Client: How does a nanobody grip a mostly helical patch where greasy side chains lie among lysines, an arginine and polar amides? That is the problem at this site on methylglyoxal synthase.

Target: MKKHTLIAIIAHDNKKADMIQFLIKNGIVLQHDKIKLIATGILGRNAEKSGFKVKKMLPCLMGGDAQIASKVAQGKINVVFMFTDPLVTNAHEVDIKMLVRICDVHNVPLATNEATAQLFLNAIVQRL

Starting nanobody: EVQLVESGGGLVQAGGSLRLSCVASGITFSKYIMAWYRQPPGNERDWVATIADEATLYADSVKGRFTVSRDNAKNTLYLQMNSLEPEDTATYYCWDLDYDIWGQGTLVTVSS

Computed backbone of the complex, before any changes:
Amino acid sequence: MKKHTLIAIIAHDNKKADMIQFLIKNGIVLQHDKIKLIATGILGRNAEKSGFKVKKMLPCLMGGDAQIASKVAQGKINVVFMFTDPLVTNAHEVDIKMLVRICDVHNVPLATNEATAQLFLNAIVQRL
Amino acid sequence: EVQLVESGGGLVQAGGSLRLSCVASGITFSKYIMAWYRQPPGNERDWVATIADEATLYADSVKGRFTVSRDNAKNTLYLQMNSLEPEDTATYYCWDLDYDIWGQGTLVTVSS
């Protein structure tokens, strides 16, 4: 087993603050040197300014979600947190169906809300 | 129009305490993520502490000595600094995630 757990974070614009709040709430765990974060560009910058070390991909509009999906397909990502707003009716920059499909194909845990992400993170903590 | 103003810096002896304030003005206040950074002389800005609603997070170098808090009614972020060490000497800045803005800083000097 690899020495690091790589967690990918993605969020709709109006869920980015919720994602950052989740990270801060769990900050002791998420700042552990065996935990690595990768994020779409805007979310990643916000997480970085909030005190986390984050590898930043492109913004979702510019294909950051595709970059994360590619890393899932390559077996490089251990879990994905994708906070989506179910009330959004616009054309979506995050390709939710692609990410759900690729995580399923590669048996990578995917959390689409804070409660599920918390359960996954609690399980990750048990293995540190 | 939107501004963060830090205050409360000064000269203090090692082992002493200071309380920094950061007042937000010109914004429609919301309960956002805010942070403290510090820039030691001749160095880059280092993250110190973050607050999001009730949750707080601290850099290892300040855990147990510094406490971040917020008074939303006064649009004010605080940093209580106890057991100060000379290595804490820096200009301290606050940051607001929603507006992505910085204050102008307040200088803290800790003498040995």

Consultant: It has to cover the nonpolar surface without burying polar groups unpartnered. Every structure and binding effect we discuss is a prediction, and none is measured. Numbering runs sequentially along each chain, with no antibody scheme.

At the start, binder I33 in CDR1 touches target I20, while CDR2 covers target I24 and its surroundings. Framework residues Y37 and W47 hydrogen-bond to the backbone of target K49 and S50, respectively. CDR3 reaches target I20, R45, N46 and K49. Each design mutates the best binder so far, the parent sequence.

Client: Is L57A+L97F likely to be harmful to binding?

Consultant: Yes, likely very harmful. In CDR2, L57 rests against target G27, Q31 and F52, whereas alanine reaches only I24. In CDR3, phenylalanine trades target I20 for K16 and A17, keeping N46. Uncovering the F52 patch is a plausible cost, but this design cannot separate the two mutations.

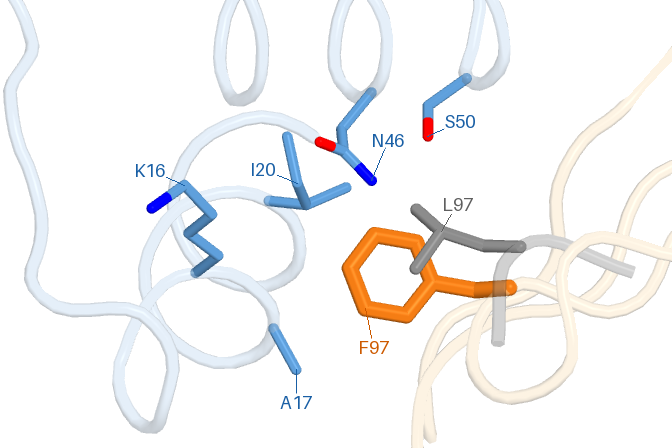
L97F beside target K16, A17, I20 and N46, with the old side chain gray, the new one orange and the target's residues blue. Only one of the repeated predictions is pictured each time, with dashes for its possible hydrogen bonds; a bond that most other predictions lack is treated as absent in the text.

Client: Does T50G+L57R retain, exceed or fall short of the parent sequence's binding?

Consultant: It is predicted to fall far short, with no reliable binding geometry. In the parent sequence, T50 of CDR2 touches target I24 and hydrogen-bonds to the backbone of target S50. Glycine has no hydroxyl to offer, and arginine brings charge to a largely nonpolar patch. Either could be responsible.

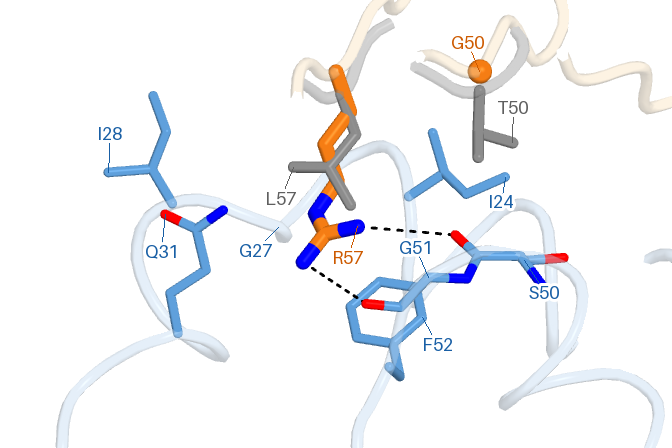
T50G+L57R with target I24, G27, Q31, S50 and F52.

Client: Does A55M weaken or strengthen binding?

Consultant: It weakens it sharply in the prediction. This CDR2 alanine touches target I24 and K25, but methionine keeps only K25. Binder Y37 gains a hydrogen bond to the backbone of target E48, which may signal a shifted fit. Losing I24 could matter, though the contacts hardly explain so large a drop.

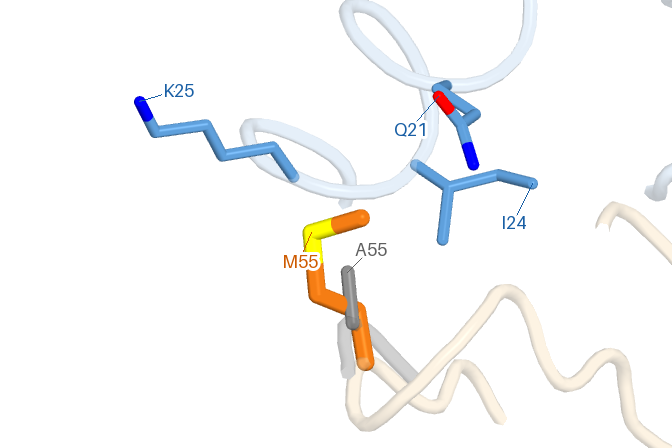
A55M beside target Q21, I24 and K25.

Client: Would I33V be harmful?

Consultant: No, likely neutral. Valine keeps this CDR1 position on target I20 and also touches I24. A slightly smaller branched hydrocarbon seems to serve equally well, so the parent sequence keeps isoleucine.

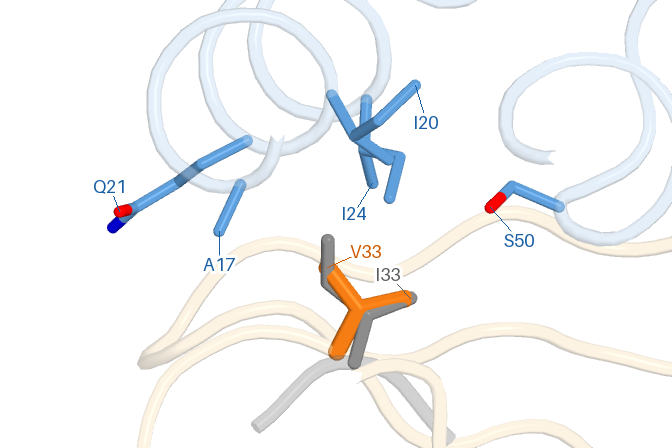
I33V near target I20 and I24.

Client: How does I33W+D100E compare with the parent sequence?

Consultant: Its predicted binding falls far short, and it has no dependable placement on the target. Tryptophan may crowd the spot where I33 meets target I20. Glutamate keeps the charge of D100 in CDR3, but its extra carbon may misalign the salt bridges to target R45 and K49. Neither explanation is isolated here.

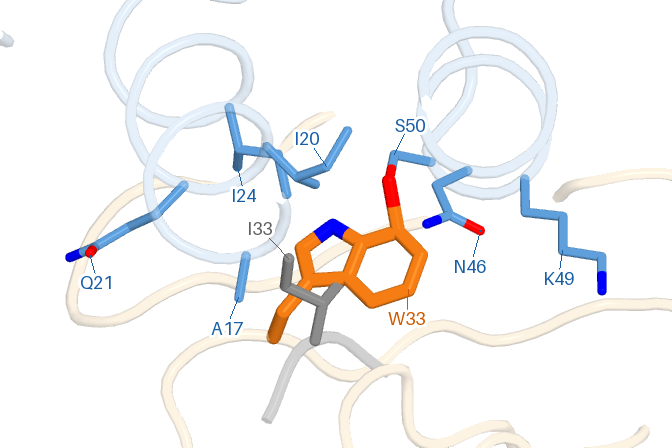
I33W with target A17, I20, Q21 and I24 nearby.

Client: Does W95Q make binding weaker or stronger?

Consultant: Much weaker, by prediction, with no convincing complex. W95, at the base of CDR3, lies against target K49. A broad aromatic face suits lysine's hydrocarbon stem and can attract its charge, and a flexible amide probably replaces neither role.

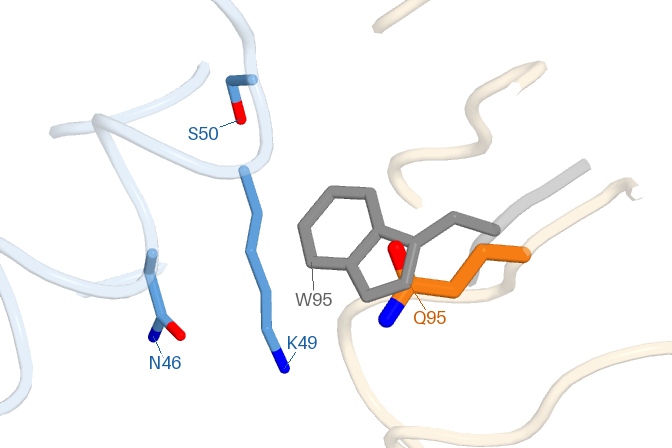
W95Q near target N46, K49 and S50.

Client: Is W95Y likely to hurt?

Consultant: No, likely neutral. Tyrosine still lies against target K49, although binder Y37 stops packing on that lysine. Set beside glutamine, this suggests that an aromatic ring is what counts at 95. With no gain, tryptophan stays.

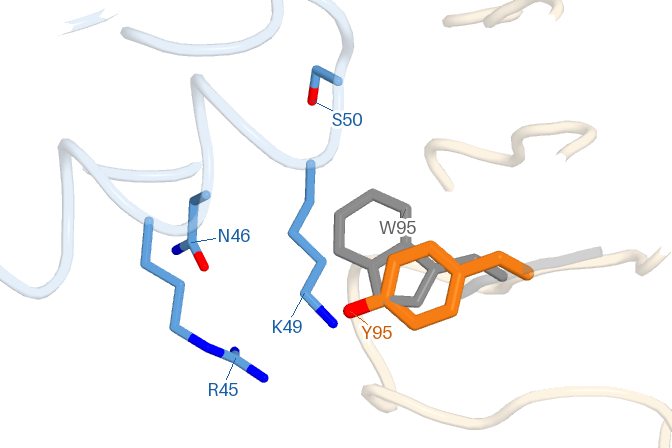
W95Y beside target R45, N46 and K49.

Client: Does L57I match, exceed or fall short of the parent sequence?

Consultant: It exceeds it in predicted binding. Isoleucine keeps target G27 and F52 and exchanges the polar Q31 for I24. Branching closer to the backbone apparently directs the same amount of hydrocarbon onto a more nonpolar surface. L57I joins the parent sequence.

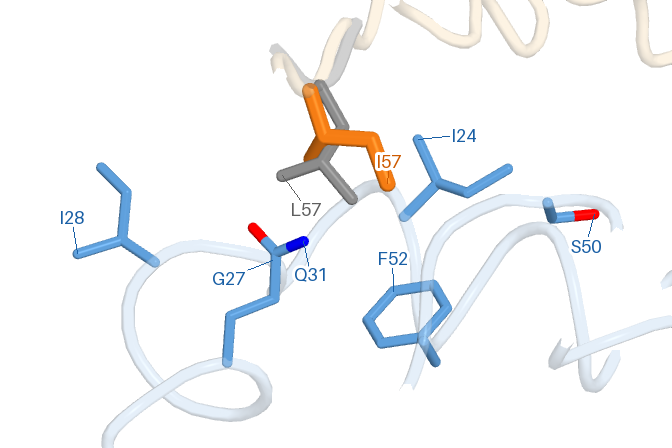
L57I among target I24, G27, Q31 and F52.

Client: Does A55Y weaken or strengthen the interaction?

Consultant: The prediction is that it strengthens it. Tyrosine touches target I24 and K25, just as alanine does, but its flat ring can presumably cover more of them. Methionine loses I24 and fares badly, so shape seems to matter more than bulk. A55Y is carried forward.

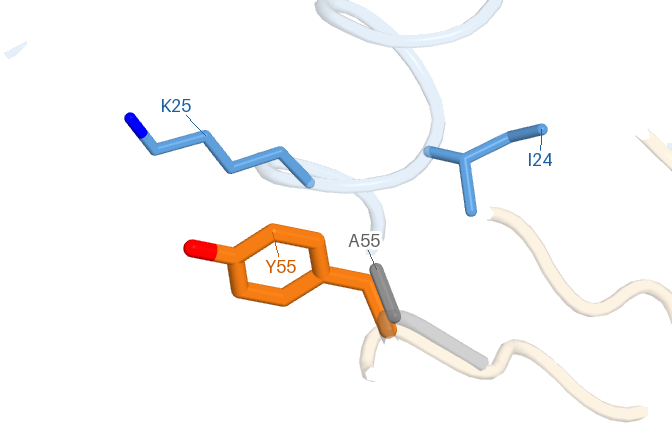
A55Y against target I24 and K25.

Client: Is L97F alone likely to be harmful?

Consultant: No, likely neutral. Leucine touches just target I20 in the present parent sequence, and phenylalanine adds A17 and N46 without a payoff, so leucine stays. This points toward L57A as the trouble in the earlier pair, though the background now differs.

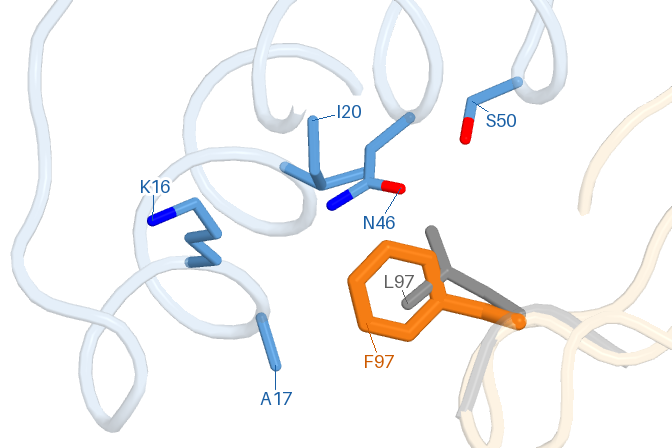
L97F near target A17, I20 and N46.

Client: Where does D98E stand against the parent sequence?

Consultant: It is expected to retain about the same binding. D98 in CDR3 only grazes target A17, and glutamate makes no lasting contact. Binder I33 also loses a contact with target Q21. Position 98 appears peripheral, and the mutation is not kept.

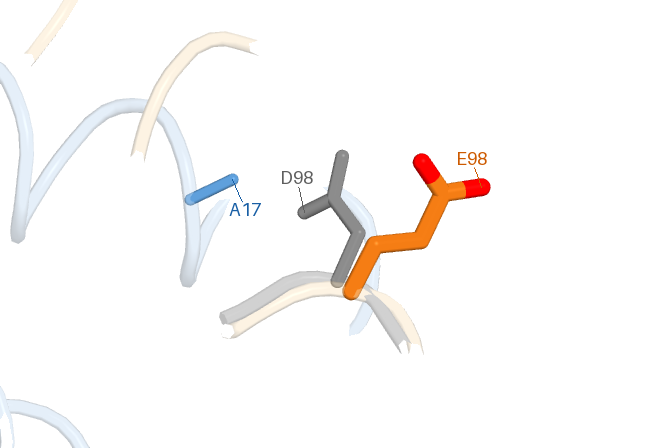
D98E near target A17.

Client: Does T50S+L97M weaken or strengthen binding?

Consultant: It strengthens predicted binding. Serine gives up threonine's packing on target I24 and S50 but keeps the hydrogen bond to the backbone of target S50. Methionine spreads from target I20 to A17 and N46, as a flexible nonpolar chain can. Binder D100 regains its salt bridge to target R45, which had lapsed in the parent sequence, while binder I33 leaves target Q21. The credit belongs to the pair, and both enter the parent sequence.

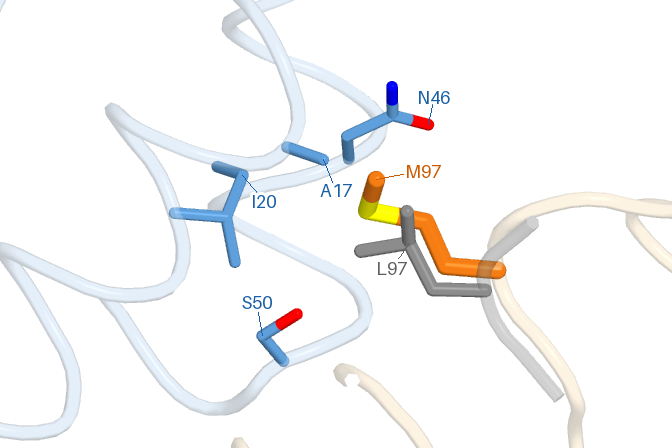
L97M beside target A17, I20 and N46.

Client: Is S50P in the binder likely to do harm?

Consultant: Yes, likely harmful. Proline touches target S50 but cannot donate a hydrogen bond to its backbone. Binder W47 also loses its hydrogen bond and packing there, so one mutation seems to undo two polar anchors.

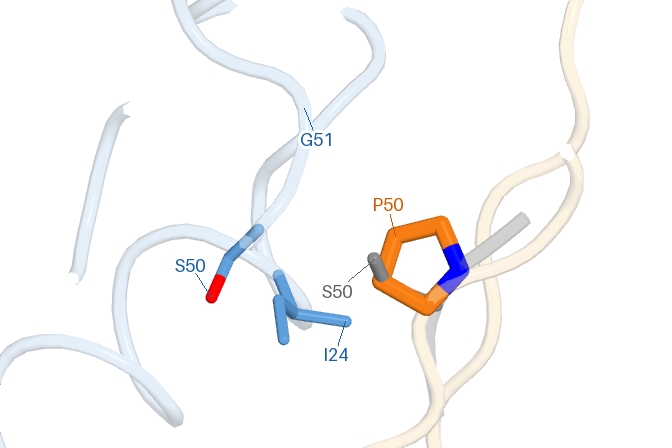
Binder S50P facing target I24, S50 and G51.

Client: Does A52L+W95Y retain, exceed or fall short of the parent sequence's binding?

Consultant: It falls far short in the prediction. Leucine at 52 in CDR2 adds target K25 to alanine's Q21 and I24, and Y95 adds a hydrogen bond to target K49. However, binder Y55 comes off target I24, and binder I33 and M97 both lose target A17. Since W95Y is neutral in an earlier background, I suspect leucine wedges the surfaces apart, though it is not tested alone.

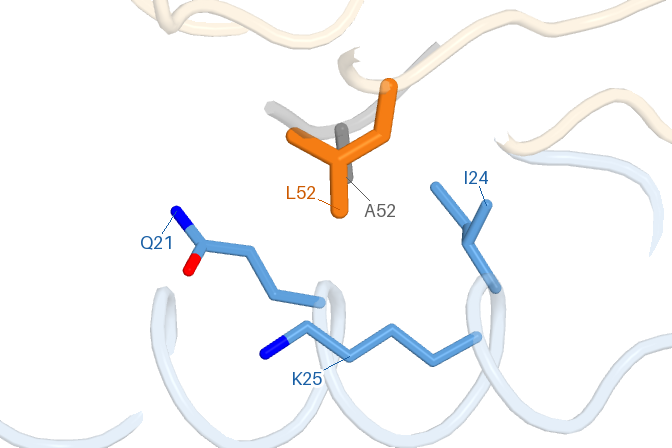
A52L beside target Q21, I24 and K25.

Client: Which way does S50N+D100Y move binding?

Consultant: It is predicted to weaken it greatly, leaving no trustworthy arrangement of the two proteins. Asparagine replaces the serine that bonds to the target backbone, and tyrosine removes the charge that pairs with target R45 and K49. Both polar attachments change at once, so the blame cannot be divided.

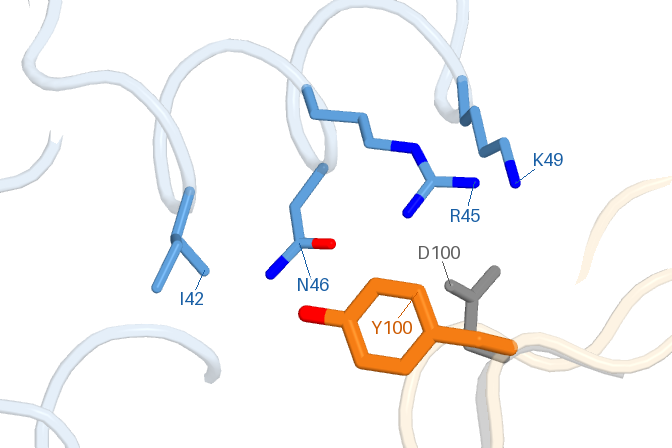
D100Y laid onto the earlier design's pose, near target R45, N46 and K49.

Client: Is S50N+T56N likely to be harmful?

Consultant: Yes, likely very harmful, again without a credible complex. T56 in CDR2 only brushes target I24, whereas binder S50 supplies a hydrogen bond. That makes the shared S50N the stronger suspect, although T56N could disturb the loop.

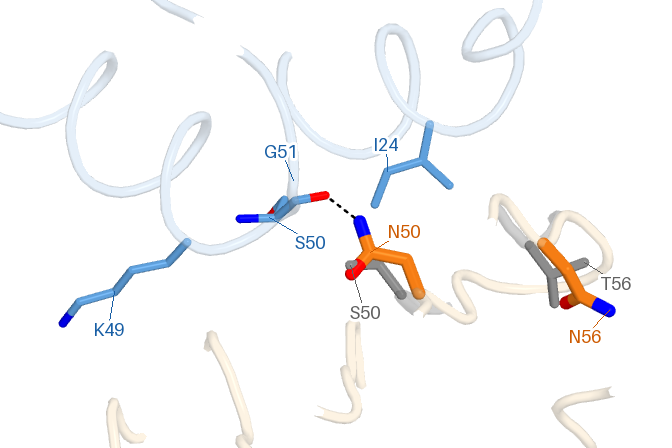
Binder S50N+T56N with target I24, K49, S50 and G51.

Client: How does S50N by itself compare with the parent sequence?

Consultant: Its predicted binding falls far short. Asparagine presses against target I24 and S50 but loses serine's hydrogen bond, and binder W47 loses its own bond to the same target residue. A new contact between binder I33 and target Q21 does not compensate. The amide is probably too long for this spot, and this mutation alone could account for both of the preceding drops.

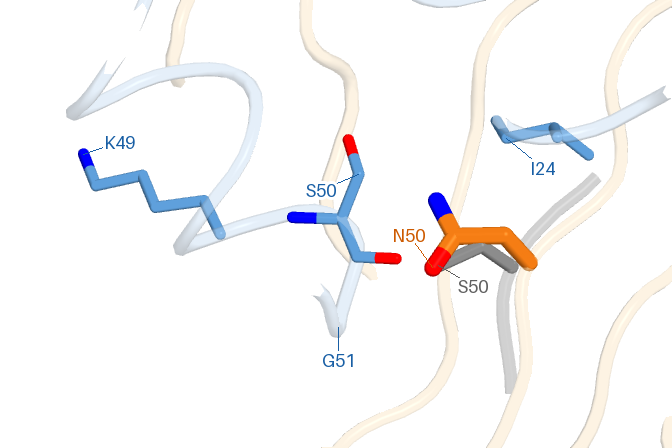
Binder S50N facing target I24, S50 and G51.

Client: Does S50T+Y55A weaken or strengthen binding?

Consultant: It weakens it, according to the prediction. Both positions revert to their starting residues. Threonine keeps the backbone hydrogen bond and regains packing on target I24 and S50, while alanine still touches target I24 and K25. The contacts offer little explanation. Losing the ring fits the earlier gain from A55Y, but threonine may contribute too.

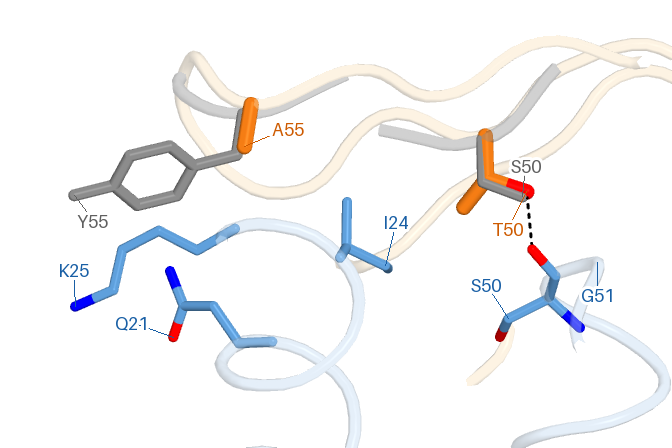
Binder S50T+Y55A with target I24, K25 and S50.

Client: Is D100Y on its own likely to be harmful?

Consultant: Yes, likely very harmful. The salt bridges to target R45 and K49 disappear, and the nanobody is modelled in a different pose, with Y100 against target I28 and Q31. The aspartate's charge appears to help fix the binder's orientation.

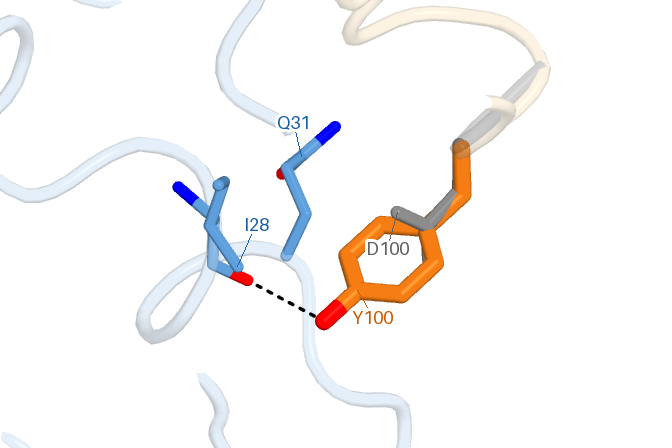
D100Y near target I28 and Q31, with the old binder laid onto the new pose.

Client: Which design is best overall?

Consultant: The one carrying T50S+A55Y+L57I+L97M. Its predicted binding is far better than that of the starting nanobody, and its interface is modelled with confidence.

Final nanobody: EVQLVESGGGLVQAGGSLRLSCVASGITFSKYIMAWYRQPPGNERDWVASIADEYTIYADSVKGRFTVSRDNAKNTLYLQMNSLEPEDTATYYCWDMDYDIWGQGTLVTVSS

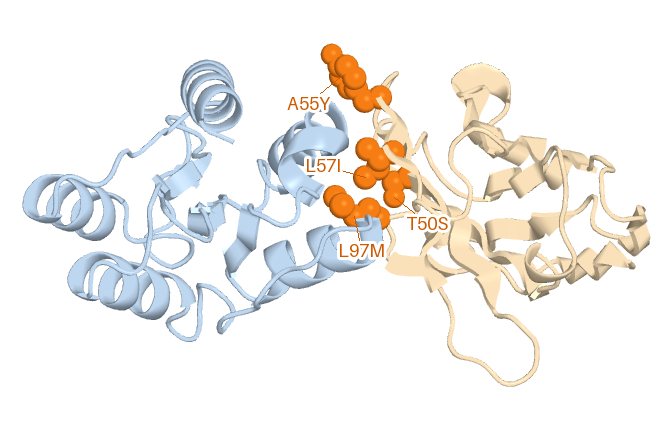
The whole final complex, with the target pale blue, the binder pale orange and the side chains that differ from the start as orange spheres.

Client: What does this target want from a binder?

Consultant: The predictions favor fitted nonpolar cover around target I20, I24 and F52. On the binder, that means isoleucine or valine at 33, tyrosine at 55 and isoleucine at 57, with a small alanine probably best left at 52. Position 97 accepts leucine, phenylalanine or methionine, the last improving the design in company with serine at 50.

They also favor precise polar anchors. Binder position 50 needs a small hydroxyl side chain to bond, alongside W47, to the backbone of target S50. Target K49 wants an aromatic ring at binder 95, with framework Y37 and W102 alongside, and aspartate at binder 100 pairs with both that lysine and target R45.

They disfavor proline or asparagine at binder 50, methionine at 55, glutamine at 95 and tyrosine at 100. Extra bulk at 33 or 52, and alanine or arginine at 57, look risky too, though that evidence comes only from paired mutations. Added contacts seem worth little when they cost the backbone hydrogen bonds or pull neighboring side chains off the target.